User: The target is the DUF2237 domain-containing protein, and the binder is a nanobody.
Target sequence: MPFHPDPKINGLNVLGEPLASCCFSPITGYFRNGFCHTATTDLGQHTVCAEMTSEFLNFSQKVGNDLITPLPEHGFPGLQPGDFWCLCVTRWVEAYQNDMAPRVKLQACHQAVLAYVPLDLLMEYAV
Starting nanobody, numbered sequentially along the chain: DVQLQASGGGSVQAGGSLRLSCVASQNISDFNTLGWYRQVPGSQRERVALIYEERTAYAGSVEGRFTISRDNAKNSIYLQMNNLKPEDSAVYYCRARGDRAYWGQGTQVTVSS

Structure prediction before any mutation:
């Protein structure tokens, strides 16, 4: 059954605790509320709160997920090294498979990530 | 500048137990993730057991048999290995990760059938 929860209330992180904020500057999240909340409408599952690096940003651009170029009409500011951002889980997995995975803020990663990435692997990348 | 000294390896019969120790030269509470990894020659180093804050996670092949623990007062990380099997034979490395990762020199575990 489709589930459309209030993003601020219904999230646990990968540690089984209340989901913490990812980042407000830049403001991130599928709902642009600073949290890696998700819902059935979030087909990309923007659930991984990751710290941007130059290496990852360049890799992501090369493989077709340009996070550098601002898109003002869509409220996307372009990201820089040091920014935190709610990444699509499959994009984080792609980066991992290419030795380019950025570190993650576990407290801000939605529990849905665990369907794709086991906790011990995520813990290896914890900030 | 951070030193990790692993010890406690040795030879043991299958079904036996060993306890590995890793002593750090500074407070282990300063690190995000502490862990044990192992490597067989010619293979990639694999995760065995990790601690992040109060949480532990284990590789499936060792779950229920191995226990990772820490003693912050002694700056030490431990791996209790029970019901050892020949496939557990490897060099075991401790690791402490904050902004960067530090590795111990390794300690050999050999399990004979």
């Amino acid at each position: 059954m489709p589930f459309h929860p209030d993003p601020k209330i219904n999230g646990l992180n990968v540690l089984g605790e209340p989901l913490a904020s990812c980042c407000f500057s830049p403001i991130t999240g599928y709902f642009r509320n600073g949290f890696c909340h998700t819902a059935t409408t979030d087909l990309g599952q923007h659930t991984v709160c990751a710290e941007m690096t130059s290496e990852f940003l360049n890799f992501s651009q090369k493989v077709g997920n340009d996070l550098i170029t601002p898109l003002p009409e869509h409220g996307f500011p372009g990201l820089q090294p040091g920014d935190f951002w709610c990444l699509c889980v499959t994009r984080w997995v792609e980066a991992y498979q290419n030795d380019m995975a950025p570190r993650v803020k576990l407290q801000a990663c939605h529990q849905a990530v665990l369907a794709y990435v086991p906790l011990d692997l995520l813990m290896e990348y914890a900030v | 500048d951070v030193q990790l000294q692993a010890s406690g390896g040795g030879s043991v019969q299958a079904g036996g137990s060993l306890r590995l120790s890793c002593v750090a030269s500074q407070n282990i509470s300063d690190f995000n993730t502490l862990g044990w990894y192992r490597q067989v020659p010619g293979s990639q180093r694999e995760r065995v057991a990790l601690i992040y804050e109060e949480r532990t996670a284990y590789a499936g092949s060792v779950e229920g048999r191995f226990t990772i623990s820490r003693d912050n007062a002694k700056n030490s990380i431990y791996l209790q290995m029970n019901n050892l099997k020949p496939e557990d034979s490897a060099v075991y490395y401790c690791r402490a990760r904050g902004d960067r990762a530090y590795w111990g020199q390794g300690t050999q575990v050999t399990v004979s059938s």
Every structure and every outcome we discuss is computed; no experiment has tested any of them. The first mutant is L50Q/R95F. How does it do against the starting design?

Reply: It is predicted to bind far worse, so the starting design stays the best so far. Leu50, in CDR2, packs against the target's Asp120, Met123 and Glu124, while Arg95, in CDR3, only grazes Glu124. With both mutations, the model finds no reliable placement for either new side chain. Gln50 is polar where Leu50 was greasy, which may hurt beside Met123, but the pair doesn't show which mutation does the damage.

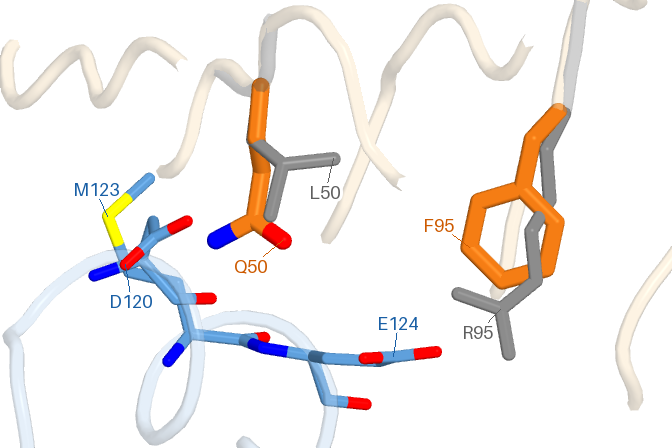
L50Q/R95F laid onto the earlier design's pose, with old side chains in gray, new ones in orange, and target residues Asp120, Met123 and Glu124 in blue. Here and below, any dashes link polar atoms that lie close in one sampled model; some don't hold up in repeat predictions, and the text doesn't count them.

User: Now take the starting design again and change one CDR3 residue: G98P. What happens?

Reply: Predicted affinity falls, plainly though not drastically, and the best design so far is unchanged. Gly98 uses its backbone to hydrogen-bond the target's Arg103. In the mutant, Pro98 has no dependable pose, so that bond can't be counted on. Proline is much more rigid than glycine, which probably suits this part of the loop poorly.

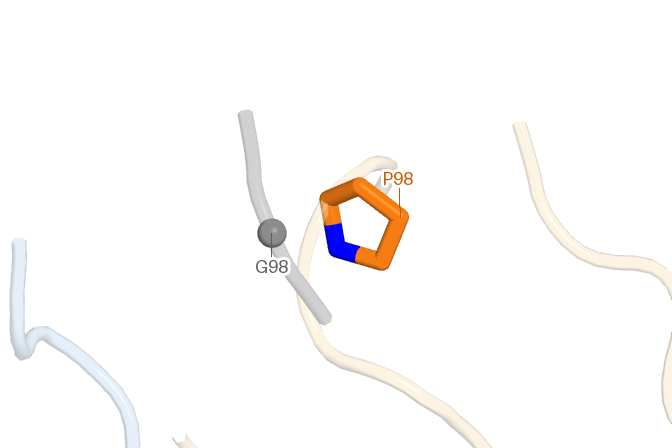
G98P laid onto the earlier design's pose, with no target residue close enough to be drawn.

User: What about a serine at the same place, along with one in CDR1: T33S/G98S?

Reply: This mutant is predicted to bind far worse than the best design so far, which is still the starting one. Thr33 hydrogen-bonds to the backbone of the target's Met123, and Gly98 makes its backbone bond to Arg103. Neither serine is placed with confidence. Ser33 keeps a hydroxyl group, so losing that group can't be the explanation; Ser98 adds a side chain where glycine had none. The two effects can't be separated here.

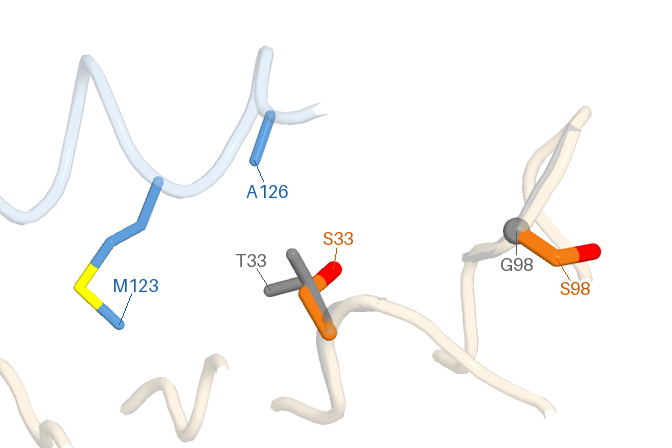
T33S/G98S laid onto the earlier design's pose, near target residues Met123 and Ala126.

User: Next, a single mutation in CDR2: Y52I. Does isoleucine do the job of the tyrosine?

Reply: No, there is a large drop in predicted affinity, and the starting design remains the best. Tyr52 packs against the target's Leu15, Leu106, Met123 and Ala126, and it also hydrogen-bonds to Gln107. Ile52 is greasy too, but the model can't place it reliably. It has no hydroxyl group to bond with Gln107 and no aromatic ring, a likely reason for the fall. As the only mutation, it points straight at Tyr52.

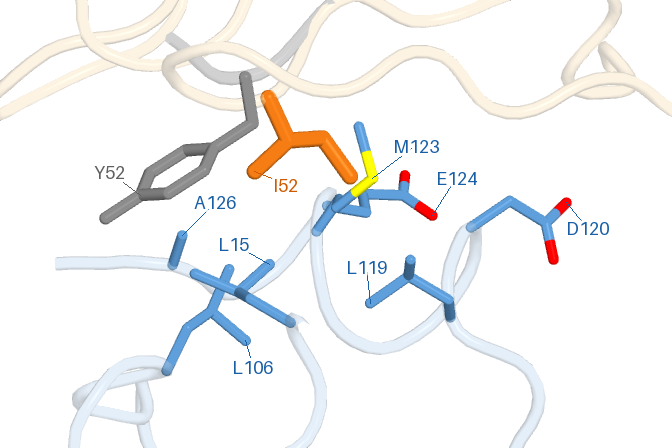
Y52I laid onto the earlier design's pose, surrounded by target residues including Leu15, Leu106, Met123 and Ala126.

User: Try I51V/R97K, one mutation in CDR2 and one in CDR3. Both are conservative swaps. Do they matter?

Reply: They do: together they are predicted to improve binding, and both are carried forward in a new best design. Ile51 barely met Met123, and Val51 has no lasting contact with the target. Arg97 lay against the target's Arg103 despite the like charges. Lys97 is still near that arginine, but now hydrogen-bonds to the backbone of Ala126. Elsewhere, the binder's Arg55 gains packing on Met123 and Ala57 gains packing on Leu119, while Gly98 loses its bond to Arg103. The new contacts may outweigh that loss, but the credit belongs to the pair.

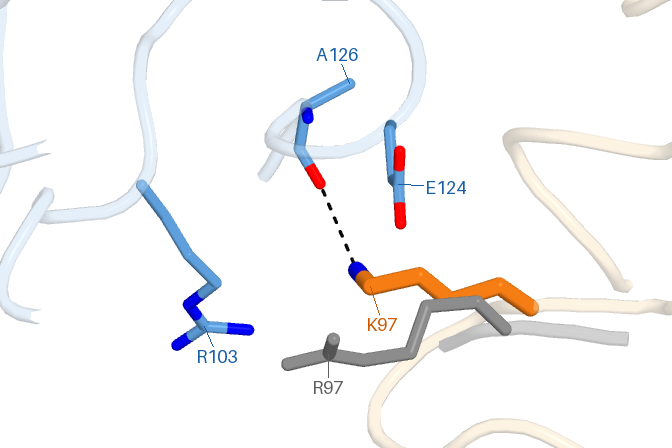
R97K, shown with target residues Arg103, Glu124 and Ala126.

User: On that new best, a triple mutant in CDR2: L50Y/Y52E/R55P. How does it fare?

Reply: It is predicted to bind far worse, so the best design so far keeps Leu50, Tyr52 and Arg55. Leu50 covers Asp120, Met123 and Glu124; Tyr52 sits in its greasy patch and bonds to Gln107; Arg55 hydrogen-bonds to the backbone of Leu15 and packs on Leu15, Leu119 and Met123. None of the replacements gets a trustworthy pose. Glu52 would put a negative charge in that greasy patch, a probable part of the trouble, though three mutations share the blame.

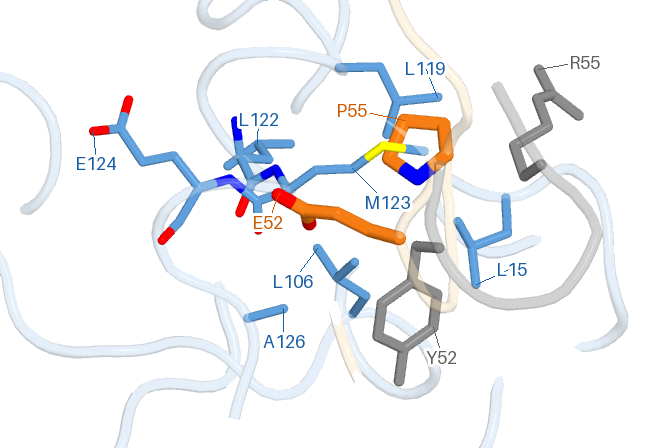
Y52E and R55P laid onto the earlier design's pose, with target residues including Leu15, Leu106, Met123 and Ala126.

User: Glu53 is in CDR2 as well. What does E53P do?

Reply: Predicted affinity falls sharply, and the best design so far stands. Glu53 hydrogen-bonds to the target's Gln107, although it also lies near Glu17, which carries the same charge. Removing that like charge might sound helpful, but Pro53 is not modelled with confidence, and its side chain has nothing to offer Gln107 as a hydrogen-bond partner. That lost bond may explain part of the drop.

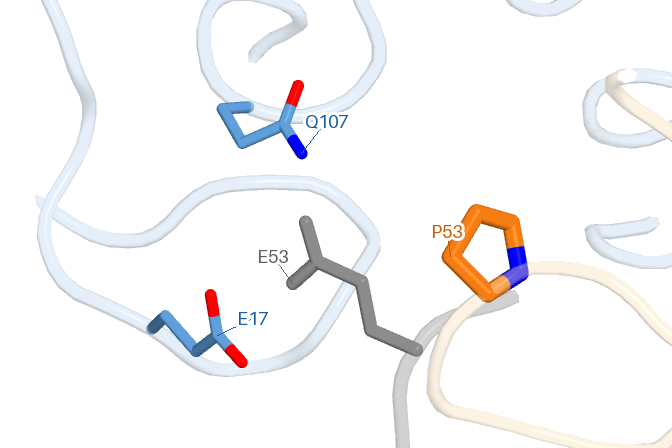
E53P, shown with target residues Glu17 and Gln107.

User: Now two greasy replacements, T33L/L50V. Is that better suited to the surface?

Reply: Not according to the model, which ranks this mutant far below the best design so far. Thr33 packs on Met123, and Leu50 packs on Asp120, Met123 and Glu124. Both new side chains lack a confident position. Leu33 is bulkier than threonine and Val50 smaller than leucine, so a poorer fit is possible at either place, but the pair doesn't tell us which matters.

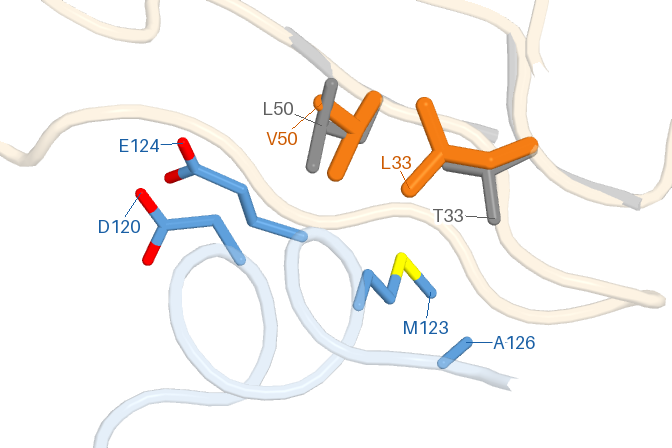
T33L/L50V laid onto the earlier design's pose, near target residues Asp120, Met123, Glu124 and Ala126.

User: And T33D/Y52F/Y58K, which spans CDR1 and CDR2?

Reply: It is predicted to bind far worse, and none of the three mutations is kept. Thr33 packs on Met123, Tyr52 holds its greasy patch and Gln107, and Tyr58 has only a faint contact with Asp120. All three replacements are left without a reliable pose. Phe52 keeps the ring but lacks the hydroxyl group that could bond to Gln107, which may contribute. Lys58 brings a charge opposite to that of Asp120, yet this doesn't rescue the mutant.

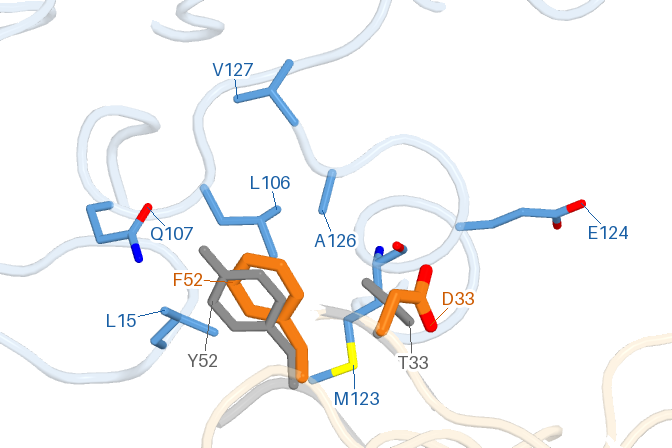
T33D and Y52F laid onto the earlier design's pose, with target residues including Leu15, Leu106, Gln107 and Met123.

User: How about Y52M/Y58V/R95L, which replaces three larger polar side chains with greasy ones?

Reply: Again there is a large fall in predicted affinity, and the best design so far is untouched. Tyr52 has by far the most contacts of the three; Tyr58 and Arg95 merely brush Asp120 and Glu124. The model has no firm pose for any of the new residues. Met52 is greasy but, like isoleucine, can't replace the tyrosine's hydroxyl group. That fits the Y52I result, though the other two mutations may also cost something.

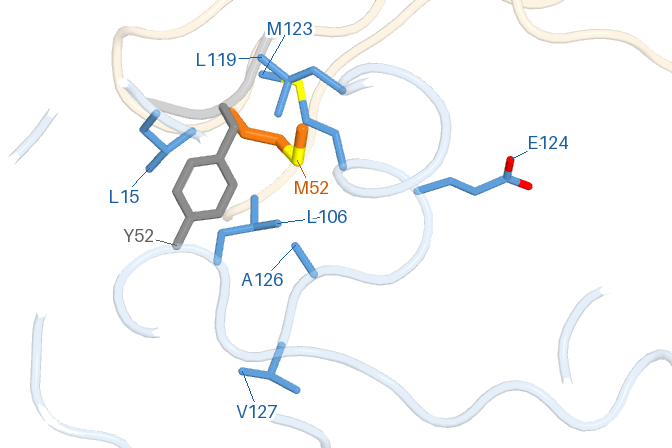
Y52M laid onto the earlier design's pose, near target residues including Leu15, Leu106, Met123 and Ala126.

User: Take Arg95 alone, then: R95T in CDR3.

Reply: Here predicted affinity rises, and R95T joins the best design so far. Arg95 was only skimming Glu124, and Thr95 makes no lasting contact at all. Around it, Gly98 regains its backbone bond to Arg103, but Leu50 loses its packing on Asp120, and Lys97 moves away from Arg103 and gives up its bond to the backbone of Ala126. With gains and losses this mixed, the contacts don't really explain the improvement.

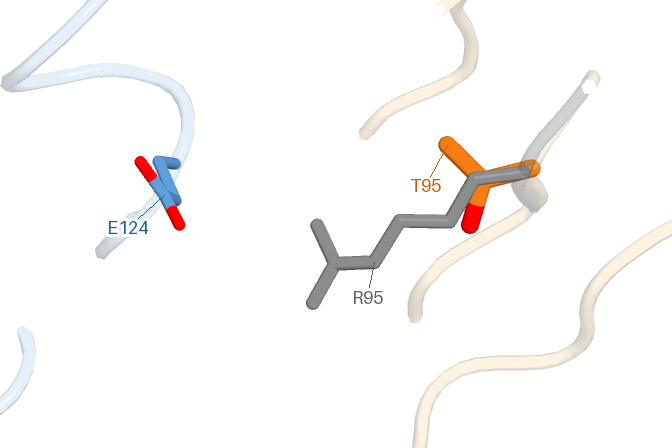
R95T, shown with target residue Glu124.

User: On top of that, T33V/R55Y. What does the pair do?

Reply: It is predicted to bind better, so both mutations are carried forward. Thr33 gives up its hydrogen bond to the backbone of Met123, and Val33 touches Met123 and Ala126 only lightly. Arg55 had packed on Leu15, Leu119 and Met123; Tyr55 packs on Leu15 and Glu17 and hydrogen-bonds to Glu17. Nearby, Lys97 gains a salt bridge with Glu124 and Arg47 packs on Asp120, while Asn32 loses its bond to the backbone of Val127. Tyr55 can offer both a ring and a hydroxyl group, which may help, but the gain belongs to the two mutations jointly.

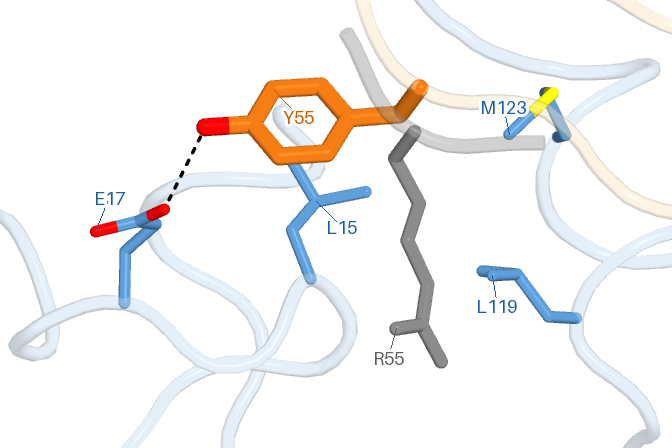
R55Y, shown with target residues Leu15, Glu17, Leu119 and Met123.

User: Back to Glu53, this time with a threonine: E53T.

Reply: The mutant is predicted to bind far worse than the best design so far, which keeps Glu53. Yet in this design Glu53 has only a slight contact with Gln107, and Thr53 has none that lasts. Losing so little doesn't account for so large a fall, so the cause remains open.

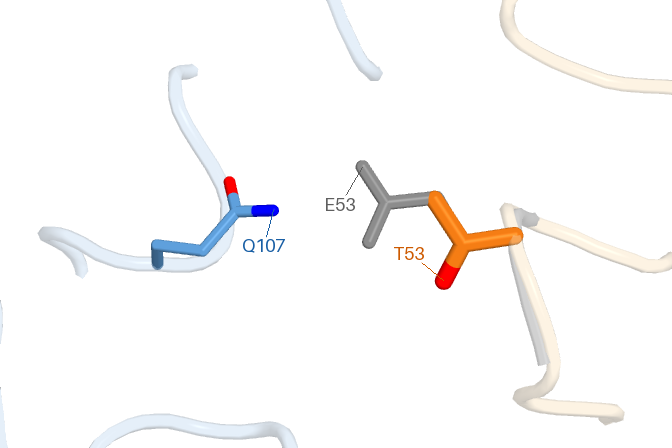
E53T, shown with target residue Gln107.

User: Does it matter which positive residue is at position 97? Try K97R.

Reply: Hardly: predicted affinity is about the same, and the best design so far keeps Lys97. Lys97 makes a salt bridge with Glu124. Arg97 makes one too and adds some packing on the same residue. Both side chains are positively charged, which probably explains why they are interchangeable here.

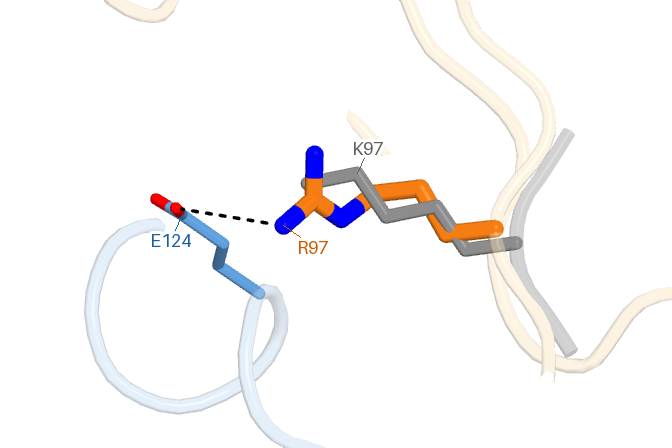
K97R, shown with target residue Glu124.

User: And V51I, which puts the original isoleucine back in CDR2?

Reply: No real change is predicted, so Val51 stays in the best design so far. Either side chain touches Met123 only lightly. They are similar in size and equally greasy, so a near tie is unsurprising.

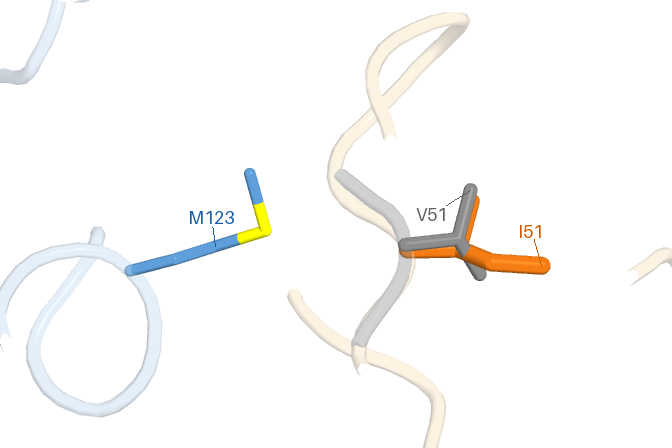
V51I, shown with target residue Met123.

User: Now the triple mutant N32K/L50I/Y55Q.

Reply: Predicted affinity drops a long way, and all three mutations are left out. Asn32, in CDR1, packs on Val127; Leu50 packs on Met123 and Glu124; Tyr55 packs on Leu15 and Glu17 and bonds to Glu17. The model is unsure where any of the replacements sits. Gln55 is polar but has no ring to lay against Leu15, one possible cost among three that can't be told apart.

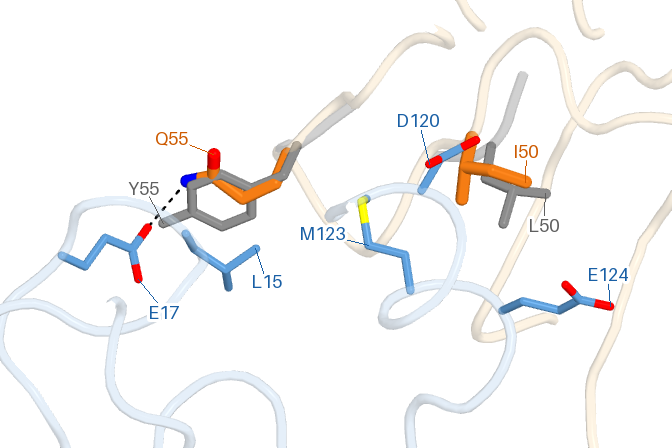
L50I and Y55Q, shown with target residues Leu15, Glu17, Asp120, Met123 and Glu124.

User: What about L50V/Y55S/G98D?

Reply: This one is also predicted to bind far worse, leaving the best design so far as it was. It disturbs Leu50's packing on Met123 and Glu124, Tyr55's contacts with Leu15 and Glu17, and Gly98's backbone bond to Arg103. No replacement has a dependable pose. Asp98 has a charge opposite to that of Arg103, but that doesn't save the mutant. Ser55 is far smaller than tyrosine and probably covers less of the target, though the share of each mutation is unknown.

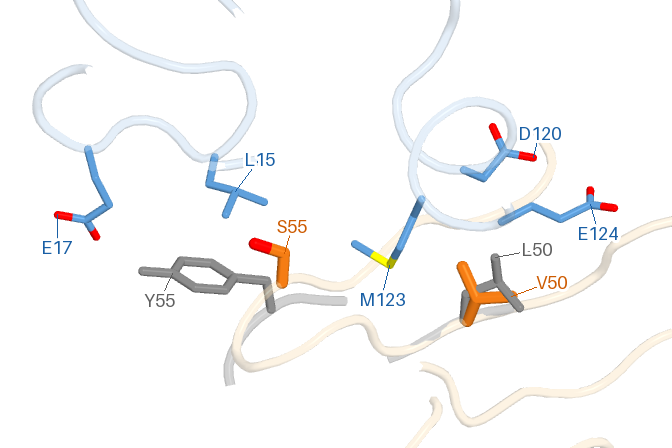
L50V and Y55S laid onto the earlier design's pose, near target residues Leu15, Glu17, Asp120, Met123 and Glu124.

User: Next, three positive residues at once: E54K/T95R/K97R. Isn't that a lot of charge?

Reply: It is, yet the mutant is predicted to bind better and becomes the best design so far, with all three mutations kept. Glu54 had no steady contact; Lys54 lightly touches Glu17, which has the opposite charge. Arg95 now forms the salt bridge with Glu124 that Lys97 used to make. Arg97 instead packs on Arg103, despite the like charges, and hydrogen-bonds to the backbones of Glu124 and Ala126. Added positive charge near the target's acidic residues is a reasonable explanation. K97R alone changed little, so the gain likely depends on the other mutations or on the combination.

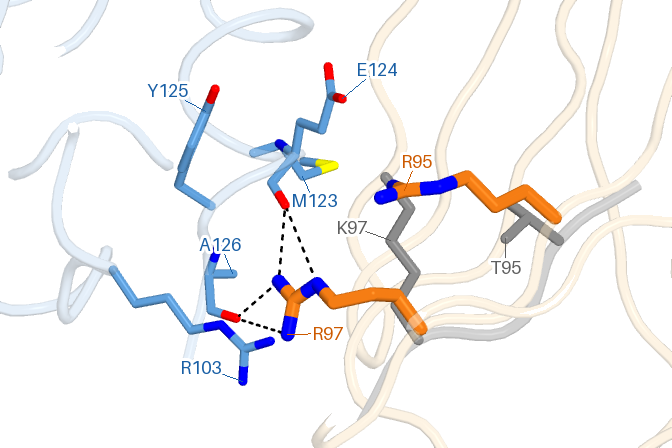
T95R and K97R, shown with target residues Arg103, Met123, Glu124, Tyr125 and Ala126.

User: If positive charge helps there, does L50K help too?

Reply: No, it is predicted to bind far worse, and Leu50 stays. On paper Lys50 looks good: it still packs on Met123 and Glu124, and it adds a salt bridge with Glu124 and a hydrogen bond to the backbone of Asp120. But Asn32 loses its packing on Val127, Tyr37 its packing on Glu124, and Arg47 its bond to the backbone of Asp120. A charged side chain may simply be costly in a place that suits a greasy one, though the contacts alone don't settle it.

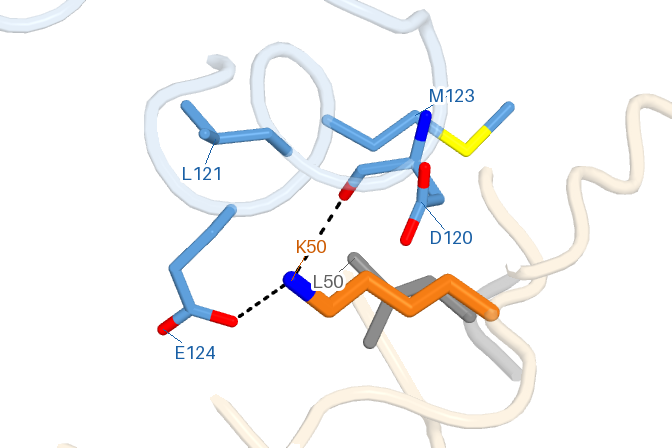
L50K, shown with target residues Asp120, Leu121, Met123 and Glu124.

User: So which design comes out on top, and how does it differ from the start?

Reply: The mutant with E54K/T95R/K97R remains the best, and it is predicted to bind far better than the starting design. Positions 95 and 97 have both returned to their original arginines, so the net differences are T33V, I51V, E54K and R55Y.
Final sequence: DVQLQASGGGSVQAGGSLRLSCVASQNISDFNVLGWYRQVPGSQRERVALVYEKYTAYAGSVEGRFTISRDNAKNSIYLQMNNLKPEDSAVYYCRARGDRAYWGQGTQVTVSS

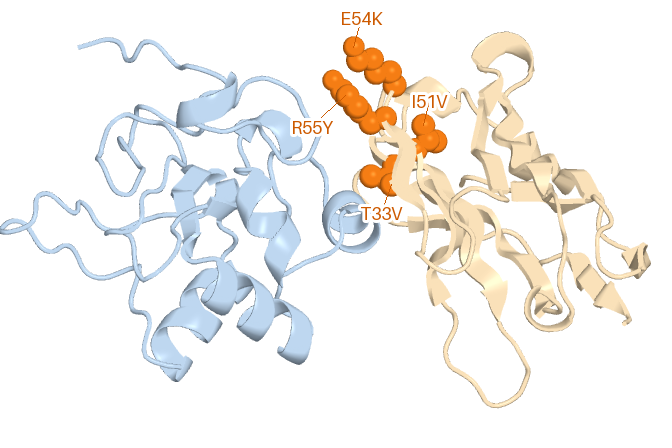
The whole final complex, with the target in pale blue, the binder in pale orange, and the side chains that differ from the start as orange spheres.

User: What does this target want from a binder?

Reply: The predictions favor a greasy center with positive charge around it. At the center is Tyr52, set among Leu106, Met123 and Ala126 and bonded to Gln107. Isoleucine alone costs a lot there, and phenylalanine, methionine and glutamate appear only in mutants that do badly. Leu50 also looks worth keeping: lysine alone is far worse, while glutamine, tyrosine, valine and isoleucine fail in combinations that leave their own share uncertain.

Around that center, the target's Asp120 and Glu124 favor positive partners. Arg47, never varied, bridges both, and Arg95 bridges Glu124. Still, R95T helped in an earlier design, so the value of Arg95 seems to depend on its surroundings. Position 97 accepts lysine or arginine, and position 51 accepts valine or isoleucine.

At position 55, a tyrosine that reaches Leu15 and Glu17 is favored, as is a small greasy valine at 33, though the two were tested only together. Keep Gly98: proline alone is worse there, and serine and aspartate appear only in failing combinations. Keep Glu53 as well, since both proline and threonine cost a lot, even if the contacts don't fully say why. Above all, avoid trading the central greasy contacts for charge: L50K gained a salt bridge and was still predicted to bind far worse.